Researcher: The target is the anti-sigma regulatory factor (Ser/Thr protein kinase) from Sedimentibacter, possibly one domain of it: MTENFLKRYSFNIAANDFINAGKASSAIKGNLKSMGINAHIVRRIAIISYEAEINIVIHSLGGQLHCDLYHDRIVITSNDVGPGINDIEMAMTEGFSTAPESVRELGFGAGMGLPNMKKYSDDFKITSGSNGTEIVITIFL
The binder is a 77-residue minibinder, and this is its starting sequence: MSFEDINFEDFNLDDVEIMQLKRLETALERSIKKKDVKRARRILKRIEEIFESSDEGMDDDDAKKLLKALEKEIEKI

Predicted structure:
């Protein structure tokens, strides 16, 4: 697994920074548009990267979001530090959420983040444990 | 003004911008109810930034009217 990306965009995502949530995904969208990536692919990446960013903000202690461009694909990687996901199959159920009321009052936690990431991806891999979660998403060009 | 009457789909915004603005509007409403002026102004600034950075532009008079209305709600605190 030594294939090199052509370009990487990387962002540090602070936990609980609800006001600034979305800035990393907006930057990814803008960079891909400026490179001439197909609009339908950019839309899917924008949605995926936004949901991944929100996941770090509301469900973790912080993490990183990466967008790796290859000649034939784009790979979005989310890595966070946090308690992890106890039941990934349940978390993939639309409408299921363990978000506390204070987060829900801010408009988060409707249970659509992980399902949306999978829905718009060509490949979706998630690994979660007591120290955090990694999500790796592939969109073919 | 009622925050639940704001329909961001009426502005020329993409899917993610609409999702961001809906979440920020909810946070703004909460900050106003708690009379947290400092946080409310930070949220309004972020809302303005999203409108300004949109590819569809921020020359829409309706967007400017919305931002002014939100500022007035904060001033009532």
């Amino acid at each position: 697994m030594t294939e090199n990306f052509l370009k990487r965009y990387s962002f540090n995502i602070a936990a609980n920074d609800f006001i600034n949530a979305g800035k990393a995904s907006s930057a990814i969208k803008g960079n891909l548009k400026s490179m001439g990536i197909n609009a339908h692919i950019v839309r899917r990446i924008a949605i995926i990267s936004y949901e991944a960013e929100i996941n770090i903000v509301i469900h973790s202690l912080g993490g990183q979001l990466h967008c790796d461009l290859y000649h034939d694909r784009i790979v979005i990687t989310s890595n966070d530090v946090g308690p992890g996901i106890n039941d990934i199959e349940m978390a993939m159920t639309e409408g299921f959420s363990t978000a506390p009321e204070s987060v829900r009052e801010l408009g988060f936690g409707a249970g659509m983040g992980l399902p949306n990431m999978k829905k718009y991806s060509d490949d979706f891999k998630i690994t979660s444990g007591s120290n955090g979660t990694e999500i790796v998403i592939t969109i073919f060009l | 003004m009622s925050f639940e009457d704001i329909n961001f789909e009426d502005f020329n915004l993409d899917d993610v911008e609409i999702m961001q603005l809906k979440r920020l509007e909810t946070a703004l409403e909460r900050s106003i109810k708690k009379k947290d002026v400092k946080r409310a102004r930070r949220i309004l600034k972020r809302i303005e930034e999203i409108f300004e950075s949109s590819d569809e532009g921020m020359d829409d008079d309706d967007a400017k009217k919305l931002l002014k209305a939100l500022e007035k709600e904060i001033e009532k605190i």

Researcher: Where does the starting design sit?

Modeller: Mostly on target helices, through its own helices 1 and 2. The target offers a basic stretch (K23, K29, K33, R43) and nonpolar or aromatic surface at I19, A46, I47, Y50, L106 and F108, with one acid, E105, nearby. Binder acids D14 and E17 pair with K29, D15 with R43 and D55 with K33. V16, M19, Q20 and R23 cover the Y50 area, while L24, R39, R42, I43 and R46 gather around I19. Structures and binding outcomes here all come from a prediction model, not from experiments, so whether any design really binds is unknown. Each variant starts from the current lead, and its changes are kept only if predicted binding improves.

Researcher: First variant: D15W, R23L and L24S, all in helix 1. D15 pairs with R43, R23 hydrogen-bonds to Y50 and lies against F108, and L24 rests on I19. Following these changes, how does the binder compare with the starting design in predicted binding?

Modeller: It is predicted to bind much worse, so all three are dropped. The model settles on no reliable pose, so new contacts can't be read. Losing an acid beside R43 and a nonpolar side chain on I19 may both hurt, but the changes can't be separated.

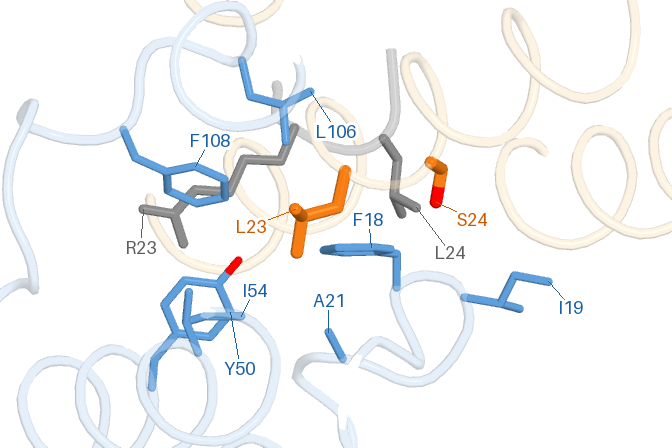
R23L and L24S in orange, with the old side chains in gray and target residues including I19, Y50 and F108 in blue. Only one of the repeated predictions is pictured each time, with dashes for its possible hydrogen bonds; the text counts only contacts that most of the models share.

Researcher: Next, V16G in helix 1 and R39E in helix 2. V16 nestles against A46, I47 and Y50; R39 lies along I19. Describe the change in predicted affinity.

Modeller: Predicted affinity falls steeply, and the starting design remains the current lead. Again the pose is too uncertain to give contacts. Glycine has no side chain to cover A46, I47 and Y50, which is a likely part of the problem; the share due to R39E is unknown.

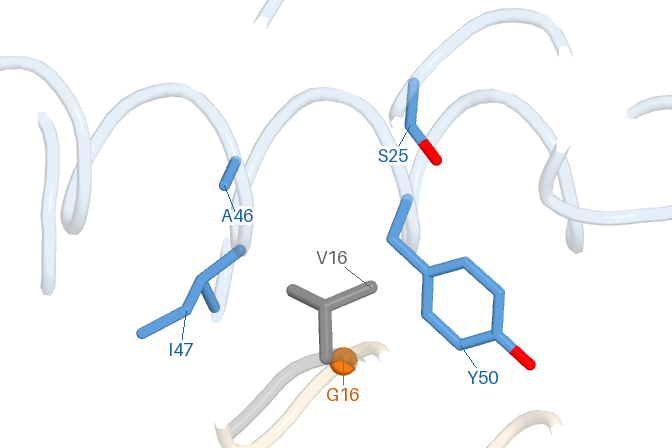
V16G, with target residues S25, A46, I47 and Y50.

Researcher: Now R23E in helix 1 with R46K in helix 2. R23 has its Y50 and F108 contacts. R46 hydrogen-bonds to the backbone of I19 and covers I19 and K23, although it and K23 are both positive. Claim: this variant is a better predicted binder than the current lead. Agree or disagree?

Modeller: Disagree; it is predicted to bind much worse. No dependable pose emerges. An acid probably has little to offer the nonpolar surface near F108, but R46K came along too, so neither change can be blamed alone.

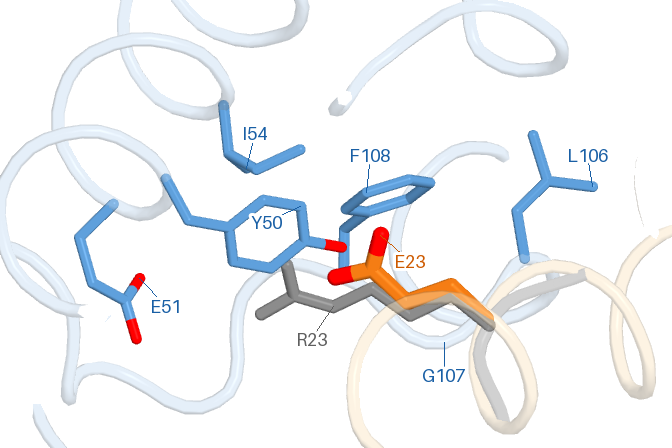
R23E laid onto the earlier design's pose, with target residues including Y50, L106 and F108.

Researcher: Q20M and A27L, both in helix 1. Q20 leans on Y50, and A27 makes only slight contact with L106. How does this variant compare with the current lead?

Modeller: It is predicted to bind much better, and both changes carry forward. M20 now covers G22 as well as Y50, and L27 reaches F18, I19 and L106. Added nonpolar surface facing nonpolar neighbours is the likely reason, though the two contributions aren't separated.

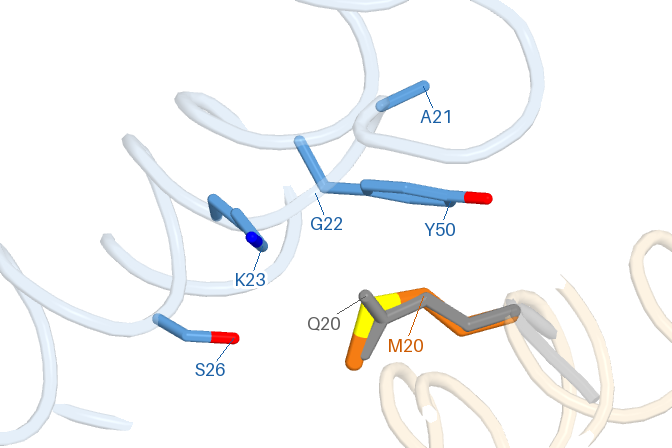
Q20M, with target residues including G22 and Y50.

Researcher: The same two positions again, now M20F and L27W. M20 touches G22 and Y50; L27 touches F18, I19 and L106. What happens to predicted affinity?

Modeller: It drops sharply, so M20 and L27 stay. The rings do find partners: F20 meets A21, Y50 and F108, and W27 keeps L27's contacts and adds F108. R30 and K34 also gain polar contacts, with the backbone of R104 and with E105. But T26 loses L106, and R39 and I43 lose I19. The bulkier side chains may be displacing their neighbours.

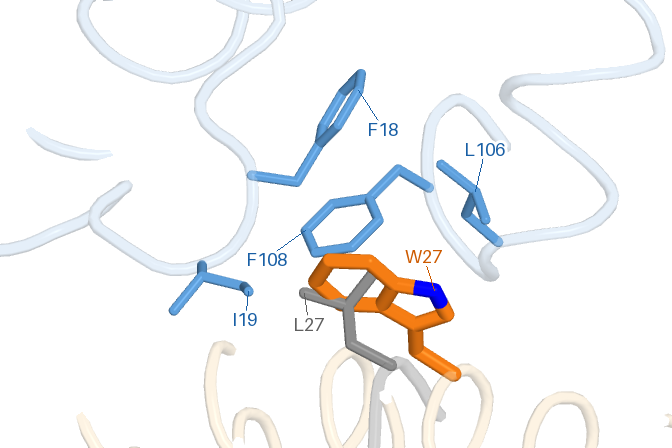
L27W, with target residues F18, I19, L106 and F108.

Researcher: E17S and R23W, in helix 1. E17 pairs with K29. In the current lead, R23 hydrogen-bonds to Y50 and to the backbone of G107, and lies against Y50 and F108. Agree or disagree that this variant is the better predicted binder?

Modeller: Disagree; it is predicted to bind worse, and neither change is kept. S17 has no lasting target contact. W23 covers A21, I54, L106 and F108 but gives up both hydrogen bonds. Losing the charge pair with K29 is a plausible cost, though the effect of W23 isn't isolated.

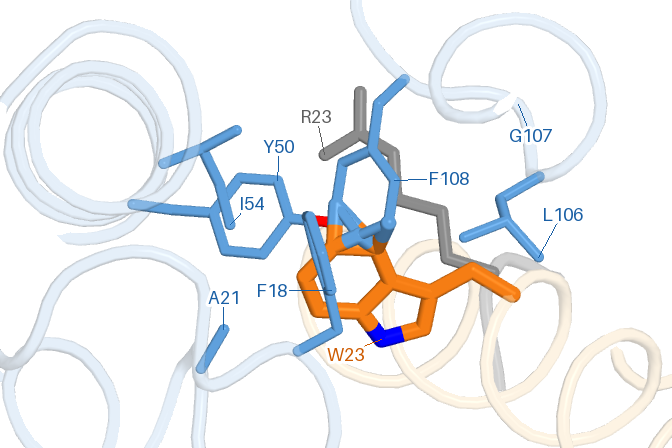
R23W, with target residues including Y50, L106, G107 and F108.

Researcher: Three changes: R23L and T26I in helix 1, and S53E in helix 2. R23 has the contacts just described, T26 touches L106, and S53 has no steady contact. How does the binder compare with the current lead?

Modeller: It is predicted to bind better, so all three carry forward. L23 gives up the hydrogen bonds and settles against F18, L106 and F108. I26 keeps L106, and E53 still touches nothing steadily. D15 gains I47, while L27 loses L106 and R42 loses I19. Leucine's nonpolar fit to this patch is a reasonable explanation, but the gain belongs to the trio.

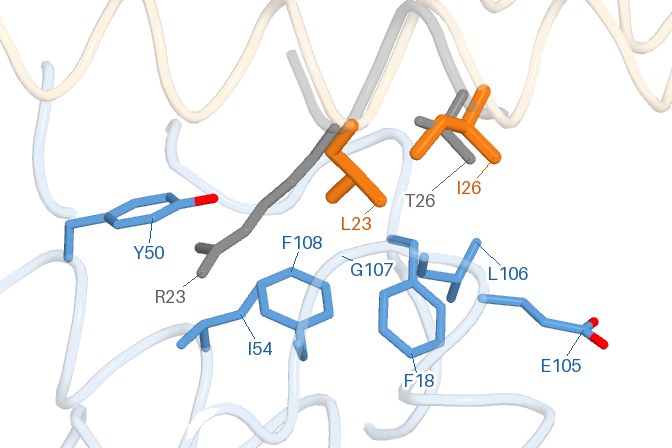
R23L and T26I, with target residues including F18, Y50, L106 and F108.

Researcher: R30M in helix 1, with E53W in helix 2. R30 pairs with E105 and rests on L106; E53 has no steady contact. Describe the change in predicted affinity.

Modeller: Predicted affinity falls, and the current lead stands. M30 keeps L106 without the charge pair, W53 finds no lasting contact, and L27 regains L106. These contacts don't single out a cause.

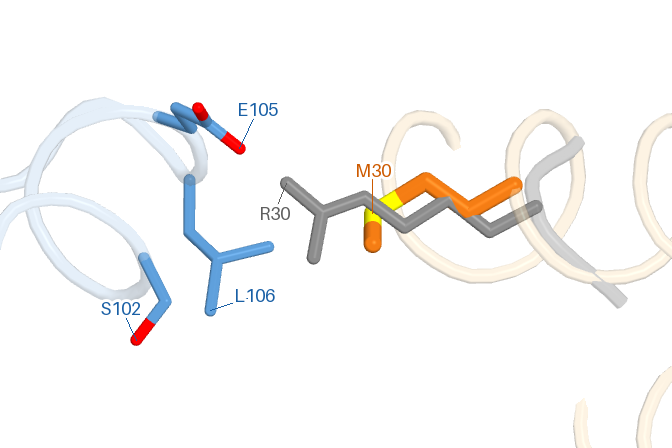
R30M, with target residues S102, E105 and L106.

Researcher: M19F and L23D in helix 1, plus E49Q in helix 2. M19 covers Y50, L23 sits against F18, L106 and F108, and E49 has a faint contact with K23. Claim: this variant is predicted to bind better. Agree or disagree?

Modeller: Disagree; it is predicted to bind much worse, and all three changes are dropped. F19 keeps Y50 and adds I47, and Q49 behaves like E49. D23 hydrogen-bonds to Y50 but loses all three nonpolar partners, and R30 loses its pairing with E105. A charged side chain on a nonpolar patch is the likeliest trouble, though the changes came together.

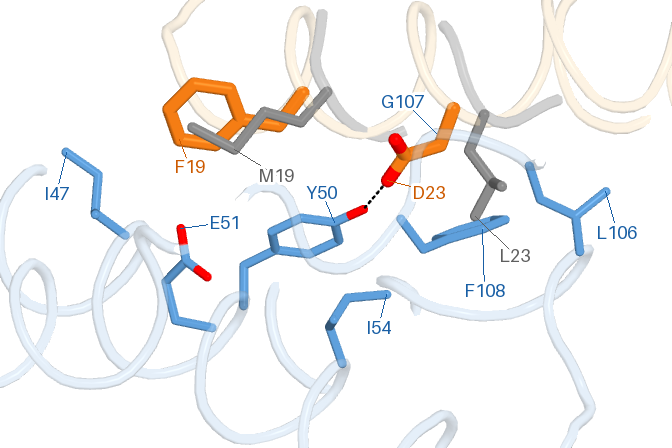
M19F and L23D, with target residues including I47, Y50, L106 and F108.

Researcher: L23F and R30E in helix 1, with E53Y in helix 2. L23 and R30 have the contacts already given, and E53 none that last. How does this one compare with the current lead?

Modeller: It is predicted to bind worse, so L23, R30 and E53 remain. F23 holds F18 and F108 and swaps L106 for I54. E30 still touches L106, Y53 adds nothing steady, and R42 regains I19. Placing E30 near the target's own acid, E105, may be unfavourable, but its effect isn't isolated.

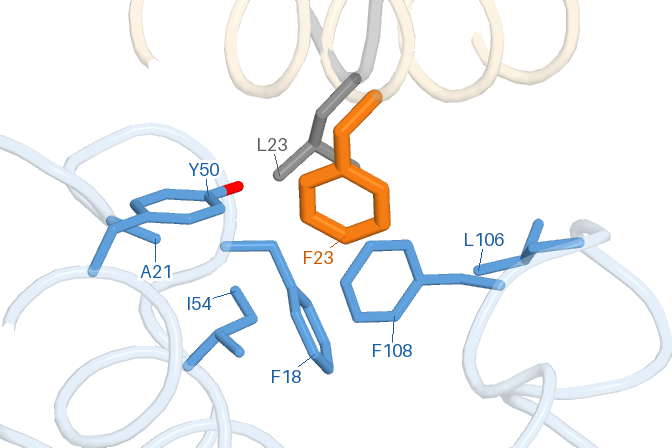
L23F, with target residues including F18, I54, L106 and F108.

Researcher: L27F in helix 1 and D55M in a loop. L27 covers F18 and I19; D55 pairs with K33. What does predicted affinity do?

Modeller: It falls, and both changes are discarded. F27 keeps F18 but loses I19, and M55 has no steady partner. L23 also loses F18 and F108, and R30 loses L106, though R42 gains I19. An uncharged residue can't replace the D55 charge pair, which may explain part of the drop.

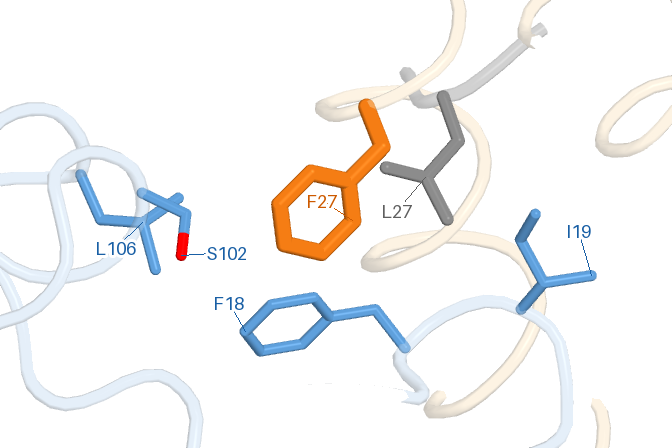
L27F, with target residues F18, I19, S102 and L106.

Researcher: L24I in helix 1 and R46E in helix 2. L24 rests on I19; R46 bonds to the I19 backbone and lies near K23. Would you agree that this is a better predicted binder than the current lead?

Modeller: No; it is predicted to bind much worse. The pose can't be trusted, so there are no contacts to compare. An acid near K23 looks sensible on charge alone, yet the variant fails in the prediction. Losing R46's contacts with I19 may matter more, but L24I clouds the reading.

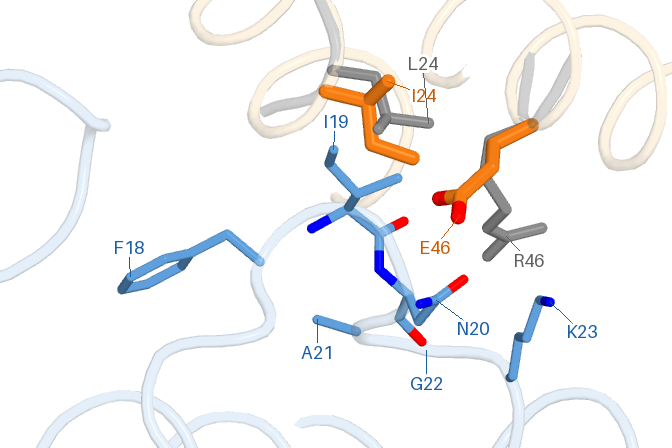
L24I and R46E laid onto the earlier design's pose, with target residues including I19 and K23.

Researcher: R39W and R46Y, both in helix 2. R39 lies along I19, and R46 has its I19 and K23 contacts. Following these changes, how does predicted binding compare?

Modeller: Much worse than the current lead, so both arginines stay. The model commits to no pose. Bulky aromatic side chains may be hard to fit around I19, but which one does the damage is unclear.

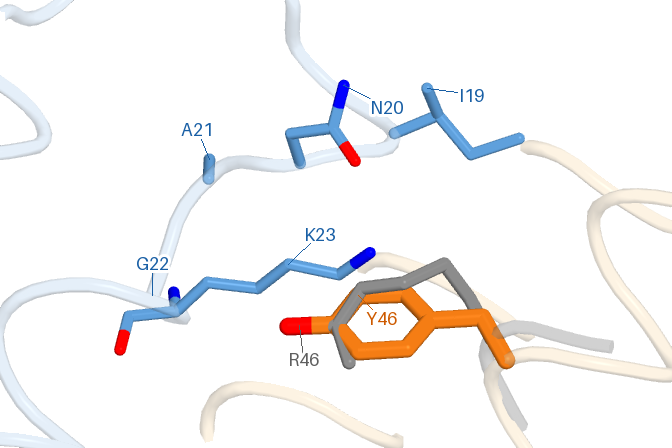
R46Y, with target residues I19, N20, A21, G22 and K23.

Researcher: R30Q in helix 1 and L66V in helix 3. R30 pairs with E105 and touches L106; L66 has no steady target contact. Describe the change in predicted affinity.

Modeller: Predicted affinity holds about steady. With no gain, neither change is carried forward. Q30 makes only light contact with E105 and L106, V66 makes none that lasts, and L27 regains L106. The R30 charge pair therefore looks dispensable here, perhaps because glutamine remains polar beside E105.

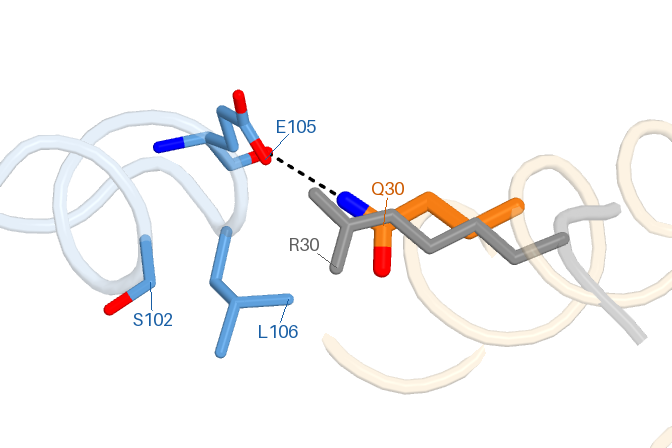
R30Q, with target residues S102, E105 and L106.

Researcher: E17I in helix 1 with E53A in helix 2. E17 pairs with K29, and E53 has no steady contact. Claim: this variant is the better predicted binder. Agree or disagree?

Modeller: Disagree; it is predicted to bind much worse, and the current lead is unchanged. The predicted pose is unreliable. Isoleucine can't pair with K29's charge, a likely though unisolated cause.

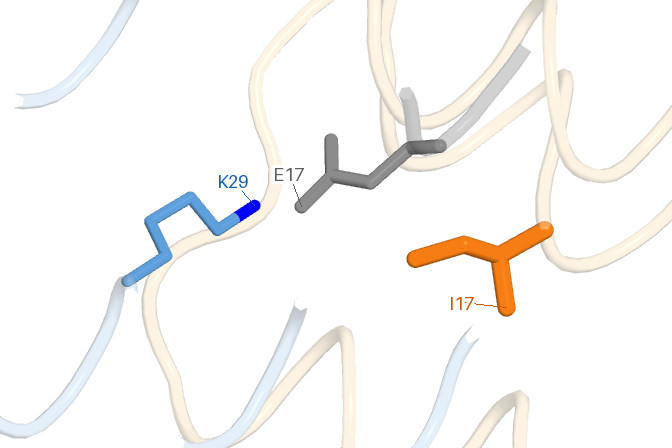
E17I laid onto the earlier design's pose, with target residue K29.

Researcher: V16I and E17Y in helix 1, with E53K in helix 2. V16 covers A46, I47 and Y50, E17 pairs with K29, and E53 has no steady contact. How does the binder compare with the current lead?

Modeller: It is predicted to bind worse, so none of the three is kept. I16 keeps A46 but trades I47 and Y50 for S26 and K29. Y17 only grazes S26 and K29, and K53 grazes S26. D14 gains further contact with K29, while D15 loses I47. Losing the acid at 17 again fits the drop, with V16I a possible contributor.

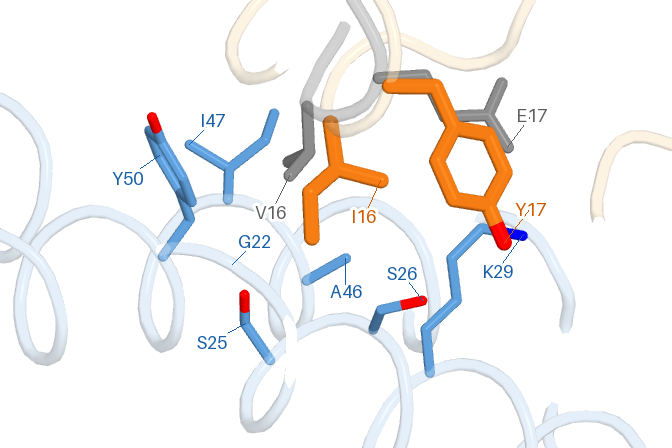
V16I and E17Y, with target residues including K29, A46, I47 and Y50.

Researcher: E17K and R30K, both in helix 1. E17 pairs with K29; R30 pairs with E105 and touches L106. Which way does predicted affinity move?

Modeller: Down, by a large margin, and both changes are dropped. K17 has no steady contact, K30 only brushes S102, and V16 loses I47. A positive residue at 17 would tend to repel K29, which may explain much of the loss, though R30K came with it.

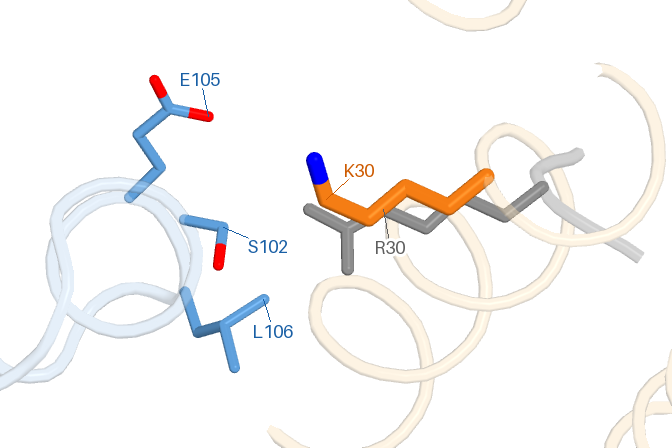
R30K, with target residues S102, E105 and L106.

Researcher: D15Q in helix 1, with R46D and E49T in helix 2. D15 pairs with R43 and touches I47, R46 has its I19 and K23 contacts, and E49 lightly meets K23. Is this a better predicted binder than the current lead?

Modeller: No; it is predicted to bind much worse. No trustworthy pose results. Q15 lacks the charge to pair with R43, and D46 is too short to cover what arginine did; either could contribute.

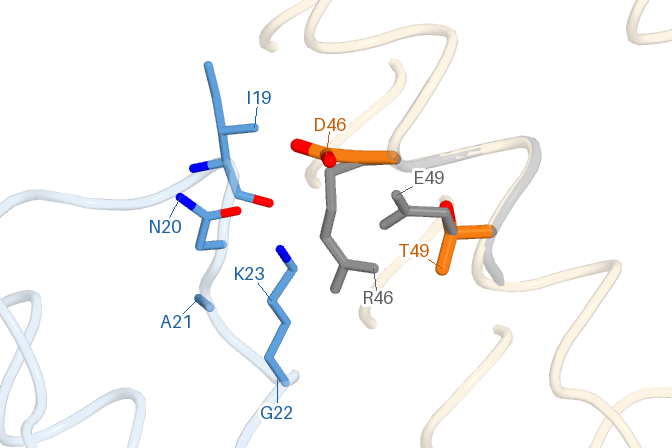
R46D and E49T laid onto the earlier design's pose, with target residues including I19 and K23.

Researcher: Which design is best overall?

Modeller: The one carrying Q20M, R23L, T26I, A27L and S53E. It is predicted to bind much better than the starting design, with a confident interface. Its sequence: MSFEDINFEDFNLDDVEIMMLKLLEILLERSIKKKDVKRARRILKRIEEIFEESDEGMDDDDAKKLLKALEKEIEKI

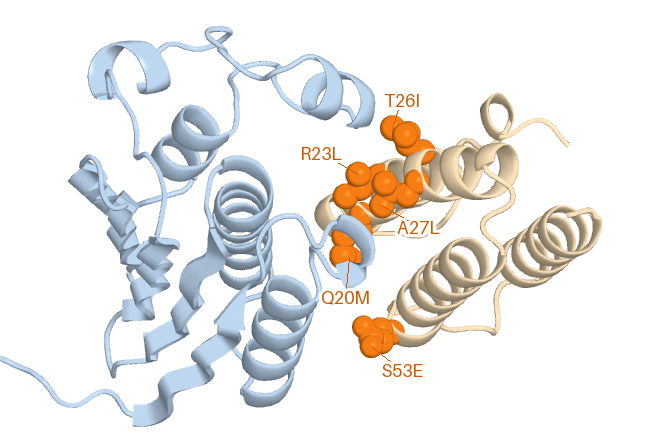
The whole final complex, target pale blue and binder pale orange, with the side chains that differ from the start as orange spheres.

Researcher: What does this target want from a binder?

Modeller: The predictions favor a nonpolar ridge along helix 1, flanked by charge. Leucine at 23 and 27 suits F18, I19, L106 and F108; M20 covers G22 and Y50; V16 and M19 serve the A46, I47 and Y50 surface; and L24 and I43 serve I19. I26 belongs to a favorable set but isn't proven alone. Acids suit the basic stretch: D14 and E17 for K29, D15 for R43, D55 for K33. The case is strongest at 17, where serine, isoleucine, tyrosine and lysine all appear in weaker predicted binders, always alongside other changes. Arginine at 46 is worth keeping, since lysine, tyrosine and both acids there accompany large predicted losses, and R39 looks similar on thinner evidence. Position 30 tolerates glutamine, but methionine, glutamate and lysine came in weaker combinations. Avoid acids at 23, be wary of aromatic residues at 23 and 27, and don't expect much from 53, which makes no steady contact in the best design. Because most changes came in groups, these are leanings to test, not rules.